# Varying a nanobody against a DUF503 domain-containing protein

The target was a DUF503 domain-containing protein from Epsilonproteobacteria.

Target sequence: MTLTYANLRIDLPFVSSKKGRRAIINSIKERLSKLNCSLLDISGEYPKEAEIAISFLSPNEQSAISKIEKIETLLETKFPEIEAVLTYDFI

Starting nanobody, numbered sequentially along the chain: QLQLVESGGGLVQAGGSMRLSCAASGFTSLDPAGWHRQAPGKQRELVARIGRSSVFYDDSVKGRFTISRDNTKNTVYLQMNSLKVEDTAVYYCAAADGGETLDERYWGQGTQVTVSS

Predicted complex (target, then binder):
């Protein structure tokens, strides 16, 4: 059993307000929620950056990495105009 | 034929820095790619991995090591700072070709890193 904690950092250079950022974050969270993840918006005050905490359980590390790759693919295909970096740890 | 060649290893004093390079030939892309290490008497362990938009570091190297990739040179790097004696190991580059495989199926022959106190 592997518990994964991941941090998704997102650059939003086109955003001018926290309201605009919240709409984008909510769209991302809706899509990611279909992958059986727990999600929390932990973004700071700067509206051109977003940060989402992600956690999930997997049978093993290989399955956890596979889900990380599914998240990458989802971001690439459904949100191709944003730049994001996903970092992760196994607990 | 697909090949990975590590370079940049050697002897360094504790607290020092070193950069490892992994040159790939025959690969369409290096995704995912990673660095593993094996110390004497220990099992090989994952040190760092880089995917399309994800990165992993083992807890023992966080804040000290940085993995990066240059797709124009088909090369993966490991920048190692604040080296400790316990970082002494043979370092192996591993990669998959074309992003389809979750396993890093291709391995280099390894480069020795020795950290002296």
């Amino acid at each position: 059993m592997t518990l994964t904690y991941a941090n998704l950092r997102i650059d939003l250079p086109f955003v001018s307000s926290k309201k605009g950022r919240r709409a984008i974050i909510n769209s991302i969270k809706e899509r990611l929620s279909k992958l059986n993840c727990s999600l929390l918006d932990i973004s700071g005050e700067y509206p051109k950056e977003a940060e989402i905490a992600i956690s999930f359980l997997s049978p093993n590390e290989q399955s956890a990495i596979s889900k990380i790759e599914k998240i990458e693919t989802l971001l690439e295909t459904k949100f191709p105009e944003i730049e994001a970096v996903l970092t992760y740890d196994f607990i | 034929q697909l090949q990975l060649v590590e370079s940049g290893g050697g002897l360094v004093q504790a607290g020092g820095s070193m950069r490892l390079s992994c040159a790939a030939s025959g690969f369409t892309s290096l995704d995912p790619a990673g660095w593993h290490r094996q110390a004497p008497g220990k099992q090989r362990e994952l040190v760092a991995r880089i995917g399309r938009s994800s990165v992993f570091y083992d807890d023992s190297v966080k804040g000290r090591f940085t993995i990066s990739r240059d797709n124009t040179k088909n090369t993966v790097y490991l920048q190692m700072n604040s080296l400790k004696v316990e970082d002494t190991a043979v370092y192996y580059c591993a990669a998959a070709d074309g992003g389809e495989t979750l396993d890093e199926r291709y391995w280099g022959q390894g480069t020795q890193v020795t950290v002296s106190s």

Every structure and effect here was computed rather than measured, with effects resting on a prediction model's rating of the interface.

## 1. p.Ser53Ile

Binder Ser53, in CDR2, used its backbone to hydrogen-bond with target Glu72 and Leu86. Substituting isoleucine made predicted binding much stronger.

Ile53 kept both bonds and packed against target Glu72, Ala84 and Leu86, probably filling space between helix and strand. Elsewhere, target Glu69 gained a salt bridge to binder Arg49 and lost contact with binder Leu102. This mutant became the current lead.

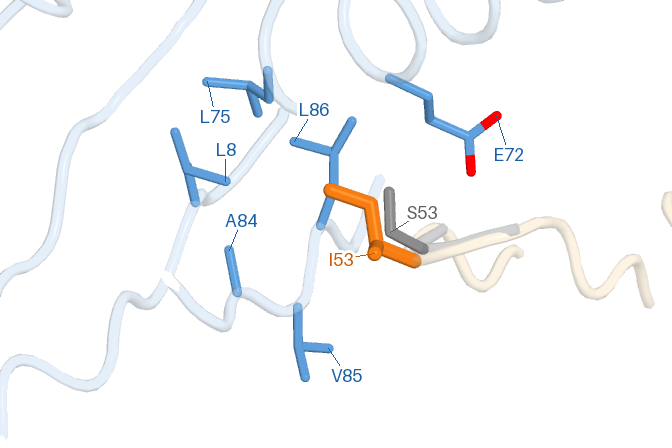
p.Ser53Ile beside target Glu72, Ala84 and Leu86, with the old side chain gray, the new one orange and target residues blue. In every panel, a dashed line is a polar contact in that particular model; some don't hold up in repeat predictions, and the text doesn't count them.

## 2. p.Ile53Lys and p.Val55His

Binder Ile53 packed between helix and strand, while Val55 paired its backbone with target Leu86 and Tyr88. With both substitutions in place, modelled binding fell.

Lys53 exchanged the earlier packing for contact with target Glu76, and His55 lost the bond to Tyr88. Either loss could have mattered, and neither substitution was kept.

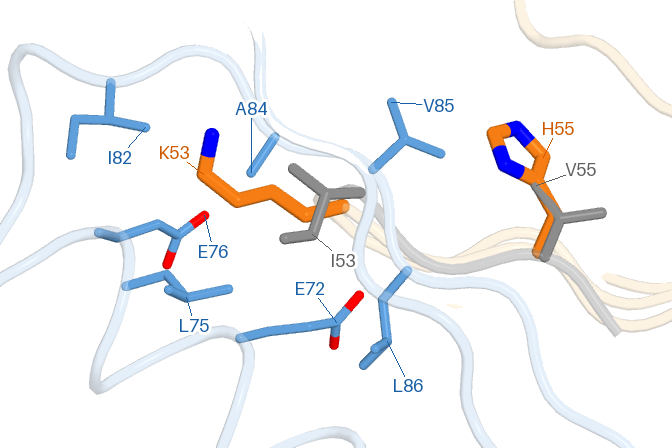
p.Ile53Lys and p.Val55His near target Glu72, Glu76 and Leu86.

## 3. p.Ile53Tyr and p.Val55Asp

The same two binder residues, both bonded to the backbone of target Leu86, changed again. Judged against the current lead, this mutant's predicted hold was far looser.

It could not be placed reliably on the target. A bulky ring or an added negative charge near an acidic surface may have been responsible.

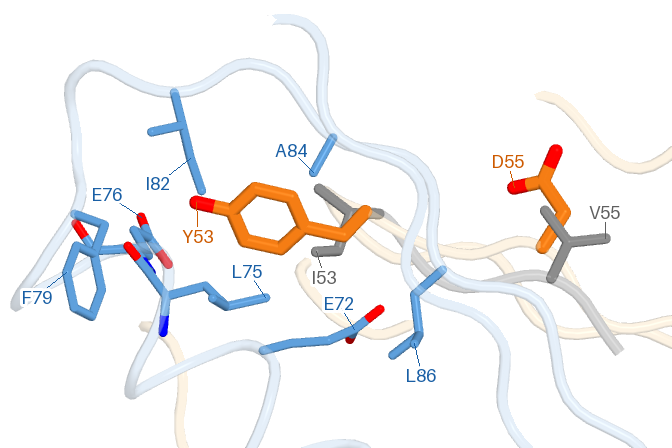
p.Ile53Tyr and p.Val55Asp with target Glu72, Leu75 and Leu86.

## 4. p.Gly51Arg and p.Ser54Arg

In CDR2, Gly51 only grazed target Glu72, whereas Ser54 hydrogen-bonded to it and also nestled against Leu86 and Tyr88. Once both arginines were in the sequence, expected affinity was much lower.

No dependable binding arrangement emerged. Although positive charge suits an acidic helix, these positions probably lacked room for long side chains.

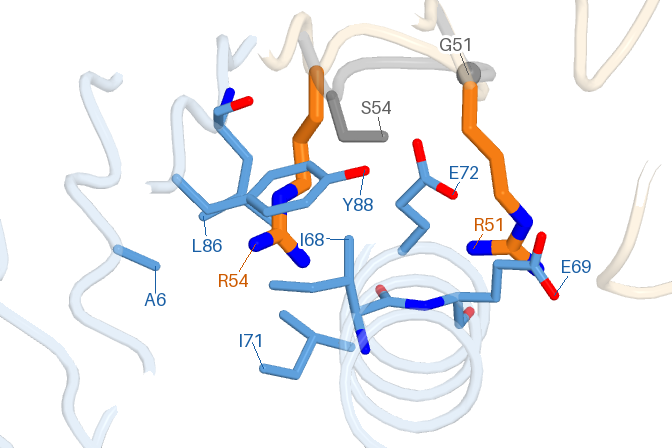
p.Gly51Arg and p.Ser54Arg laid onto the earlier design's pose, near target Glu69, Glu72 and Tyr88.

## 5. p.Gly51Arg

Here binder Gly51, at the edge of target Glu72, changed alone. On the prediction, I'd call p.Gly51Arg a heavy loser for binding.

Arg51 formed a salt bridge with target Glu69, but binder Arg49 lost its own bridge there and its packing against target Ile65. The new arginine seemed to displace a useful neighbor, so an added salt bridge need not mean a net gain.

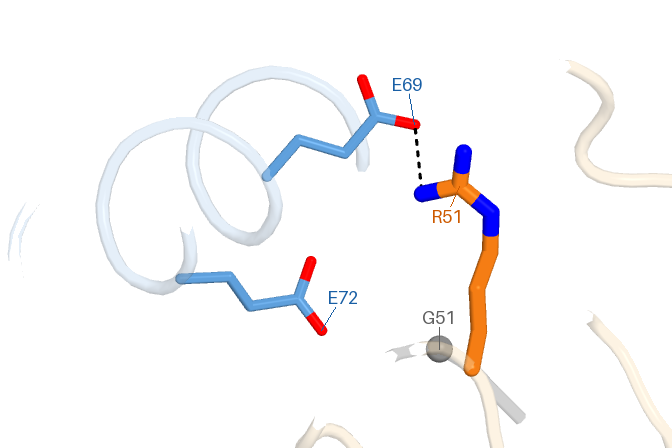
p.Gly51Arg beside target Glu69 and Glu72.

## 6. p.Gly51Asn

A smaller, neutral side chain next replaced binder Gly51, which scarcely reached target Glu72. When asparagine went in, computed affinity fell sharply.

The complex was too uncertain to show contacts. Together with the arginine result, this suggested that the loop needed glycine's small size or backbone freedom.

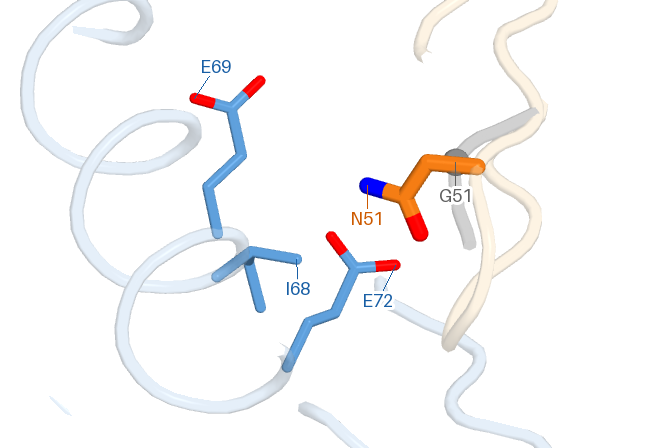
p.Gly51Asn laid onto the earlier design's pose, near target Ile68, Glu69 and Glu72.

## 7. p.Ile53Leu and p.Ser54Tyr

Binder Ile53 and Ser54 both touched target Glu72 and Leu86. Replacing them made predicted binding much weaker.

The model found no convincing placement. Tyrosine may have crowded the space where serine bonded to Glu72, although the leucine's share could not be separated.

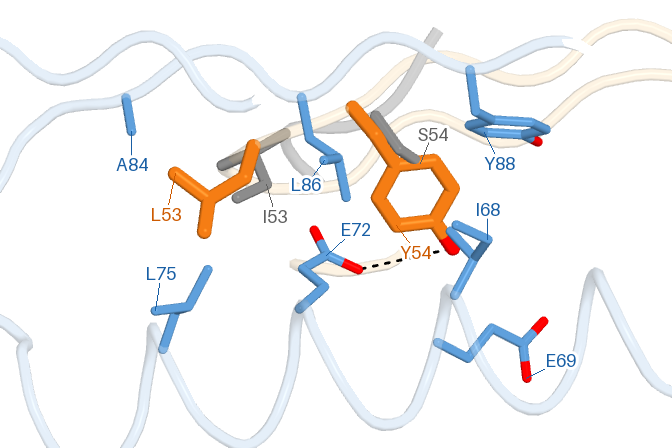
p.Ile53Leu and p.Ser54Tyr with target Glu72, Leu86 and Tyr88.

## 8. p.Pro32Arg and p.Glu104Phe

Pro32 in CDR1 brushed target Glu69, and Glu104 in CDR3 had no lasting target contact. With this pair in place, modelled binding rose.

Arg32 formed a salt bridge with Glu69, binder Leu102 gained packing against target Ser66, and Phe104 found no steady partner. The bridge was a plausible cause, but removing a negative charge could also have helped. Both substitutions joined p.Ser53Ile in the current lead.

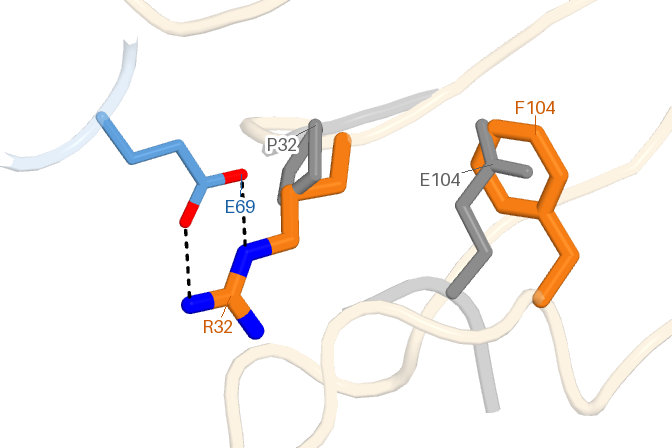
p.Pro32Arg and p.Glu104Phe with target Glu69.

## 9. p.Arg32Lys and p.Phe56Trp

Binder Arg32 paired with target Glu69, while Phe56 in CDR2 lay against target Tyr88, Asp89 and Phe90. Compared with the current lead, the mutant's predicted grip was neither firmer nor looser.

Lys32 preserved the bridge and Trp56 still touched both aromatic residues, suggesting workable replacements. Small packing gains and losses appeared elsewhere. The current lead stayed.

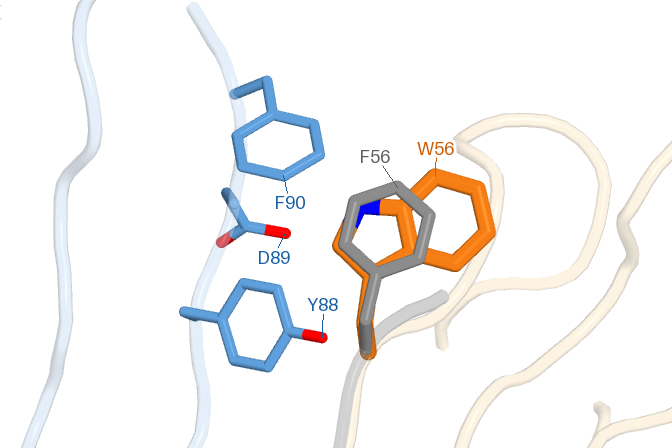
p.Phe56Trp beside target Tyr88, Asp89 and Phe90.

## 10. p.Arg32Lys and p.Ile53Thr

Binder Arg32 bridged to target Glu69, and Ile53 rested against target Glu72, Ala84 and Leu86. Once lysine and threonine replaced them, expected affinity was far lower.

The salt bridge and backbone bonds survived, but Thr53 lost the packing, and binder Arg49 left target Ile65. Because mutant 9 had tolerated Lys32, the smaller, more polar threonine was the likelier cause.

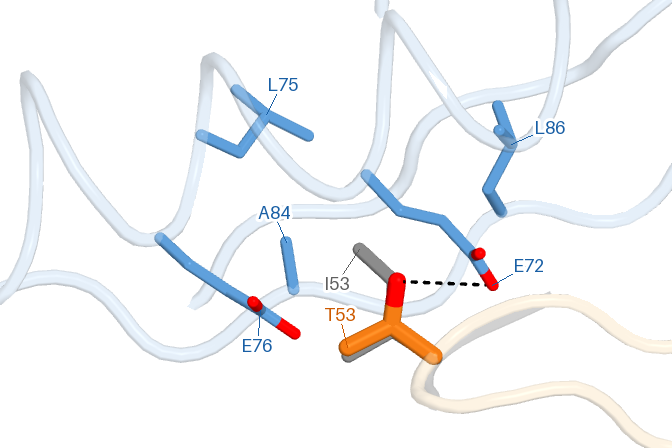
p.Ile53Thr near target Glu72, Ala84 and Leu86.

## 11. p.Arg52Leu and p.Phe56Val

Arg52 in CDR2 formed salt bridges with target Glu72 and Glu76 and hydrogen bonds with Thr73 and the Glu69 backbone. Binder Phe56 covered target Tyr88 through Phe90. I'd call this pair a major predicted loss for binding.

No trustworthy complex resulted, plausibly because charge pairing on the helix and aromatic packing on the strand were removed together.

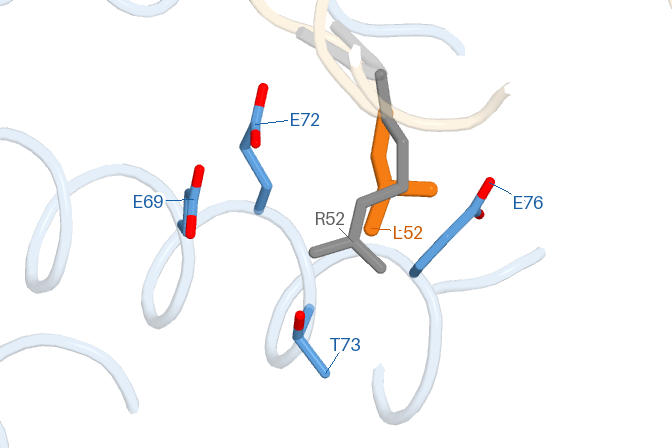
p.Arg52Leu with target Glu69, Glu72, Thr73 and Glu76.

## 12. p.Ile53Trp and p.Leu102Asn

Binder Ile53 contacted target Glu72, Ala84 and Leu86, while Leu102 in CDR3 leaned on target Ile65 and Ser66. When both substitutions entered the binder, computed affinity dropped steeply.

Trp53 reached more target residues, including Leu75 and Ile82, but binder Arg52 lost its bridge to Glu72 and its bond to Glu69. Asn102 made no stable contact. The large ring may have disturbed Arg52, though losing the leucine could also have contributed.

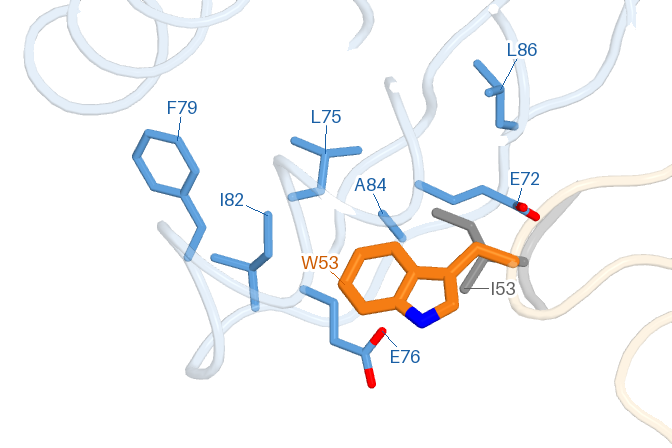
p.Ile53Trp among target Glu72, Leu75, Glu76 and Ile82.

## 13. p.Arg52Met and p.Ile53Leu

Binder Arg52 engaged the target's acidic helix, and Ile53 reached across to strand residues Ala84 and Leu86. These substitutions made predicted binding far weaker.

Met52 still touched target Glu72 but formed no salt bridges, while Leu53 traded strand packing for target Leu75. Lost charge and altered branching were both plausible causes.

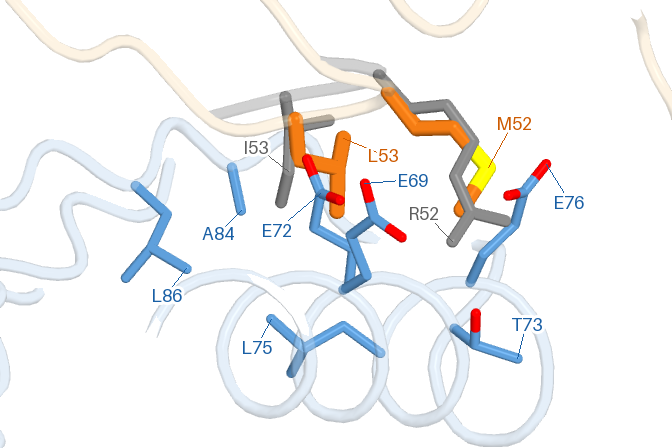
p.Arg52Met and p.Ile53Leu near target Glu72, Leu75 and Glu76.

## 14. p.Phe56Trp and p.Leu102Lys

Binder Phe56 touched target Tyr88, Asp89 and Phe90, and Leu102 touched target Ile65 and Ser66. With tryptophan and lysine in place, modelled binding stayed about level.

Trp56 retained only Tyr88, Lys102 had no consistent partner, and binder Val55 gained packing against target Thr87. The leucine's contacts therefore seemed dispensable here. Neither substitution was carried forward.

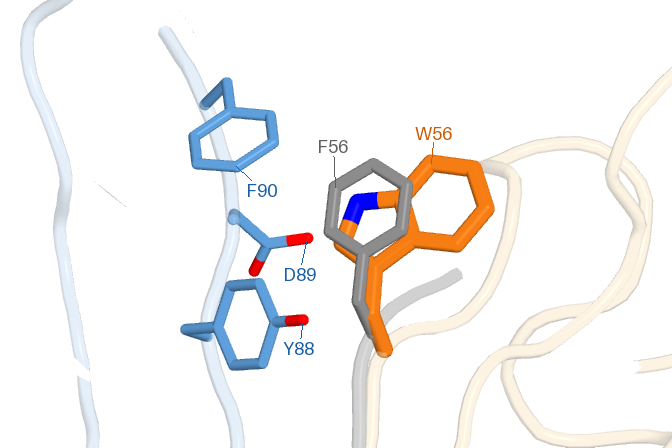
p.Phe56Trp with target Tyr88, Asp89 and Phe90.

## 15. p.Val55Ile and p.Phe56His

Binder Val55 bonded to the backbone of target Leu86 and Tyr88, with Phe56 packed further along that strand. Judged against the current lead, this mutant's predicted hold was firmer.

Ile55 kept both bonds. His56 packed against target Tyr88 and Phe90 and added a hydrogen bond to the Tyr88 backbone, while binder Leu102 gained target Gln62. A strand-favoring isoleucine beside a polar ring may have secured the pairing. Both entered the current lead.

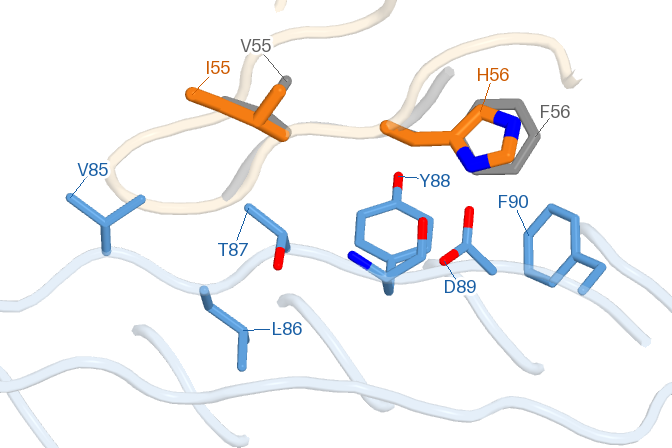
p.Val55Ile and p.Phe56His along target Val85 through Phe90.

## 16. p.Arg49Lys

Arg49 in CDR2 packed against target Ile65. Once lysine took its place, expected affinity was lower.

Lys49 only skimmed target Ile65 and Tyr88. Binder Leu102 lost target Ser66, although binder Ile55 gained target Val85. Since the charge was conserved, arginine's reach or flat end probably mattered, and it was retained.

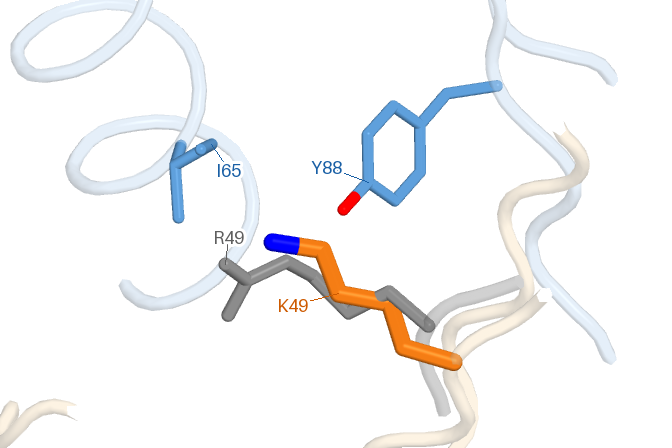
p.Arg49Lys beside target Ile65 and Tyr88.

## 17. p.Gly51Arg and p.Leu102Phe

Binder Gly51 lightly touched target Glu72, and Leu102 rested on target Gln62, Ile65 and Ser66. When these substitutions went in, predicted affinity fell greatly.

The placement was too uncertain to explain why. p.Gly51Arg had already been damaging alone, so little could be inferred about phenylalanine.

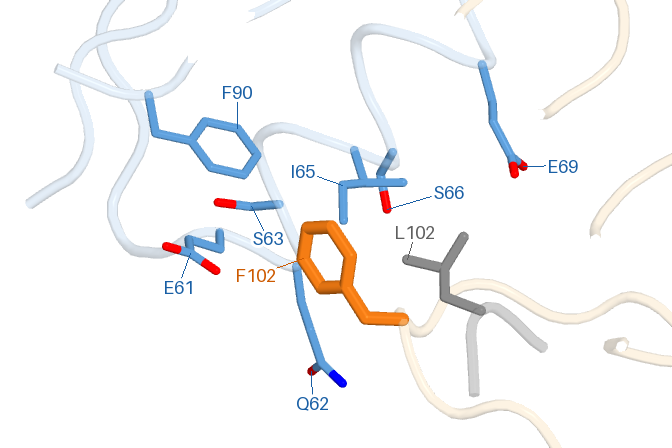
p.Leu102Phe laid onto the earlier design's pose, near target Gln62, Ile65 and Ser66.

## What this target wants from a binder

Mutant 15 ranked best, with predicted binding far stronger than the start. It carried p.Pro32Arg, p.Ser53Ile, p.Val55Ile, p.Phe56His and p.Glu104Phe.

Final sequence: QLQLVESGGGLVQAGGSMRLSCAASGFTSLDRAGWHRQAPGKQRELVARIGRISIHYDDSVKGRFTISRDNTKNTVYLQMNSLKVEDTAVYYCAAADGGETLDFRYWGQGTQVTVSS

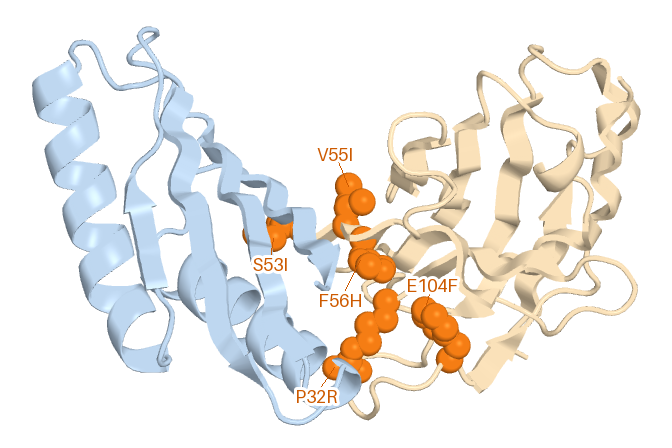
The final complex, with the target pale blue, the binder pale orange and side chains differing from the start as orange spheres.

The predictions favored a CDR2 that joined the target's acidic helix to its neighboring strand. Toward the helix, they favored binder Arg52 against Glu72 and Glu76, Arg49 against Ile65, and a positive residue at CDR1 position 32 against Glu69. Between helix and strand, isoleucine suited binder position 53 best, with small Gly51 and Ser54 nearby. Along the strand, the preferred pair was binder Ile55 and His56, combining backbone pairing with ring packing against target Tyr88 and Phe90.

The predictions argued against enlarging binder Gly51 or shortening Arg49. Paired substitutions also warned, less directly, against neutralizing Arg52, enlarging Ser54, making position 55 polar, or putting polar or bulky aromatic residues at 53. Extra contacts were a poor bargain when they came at the expense of the binder's existing arginine interactions.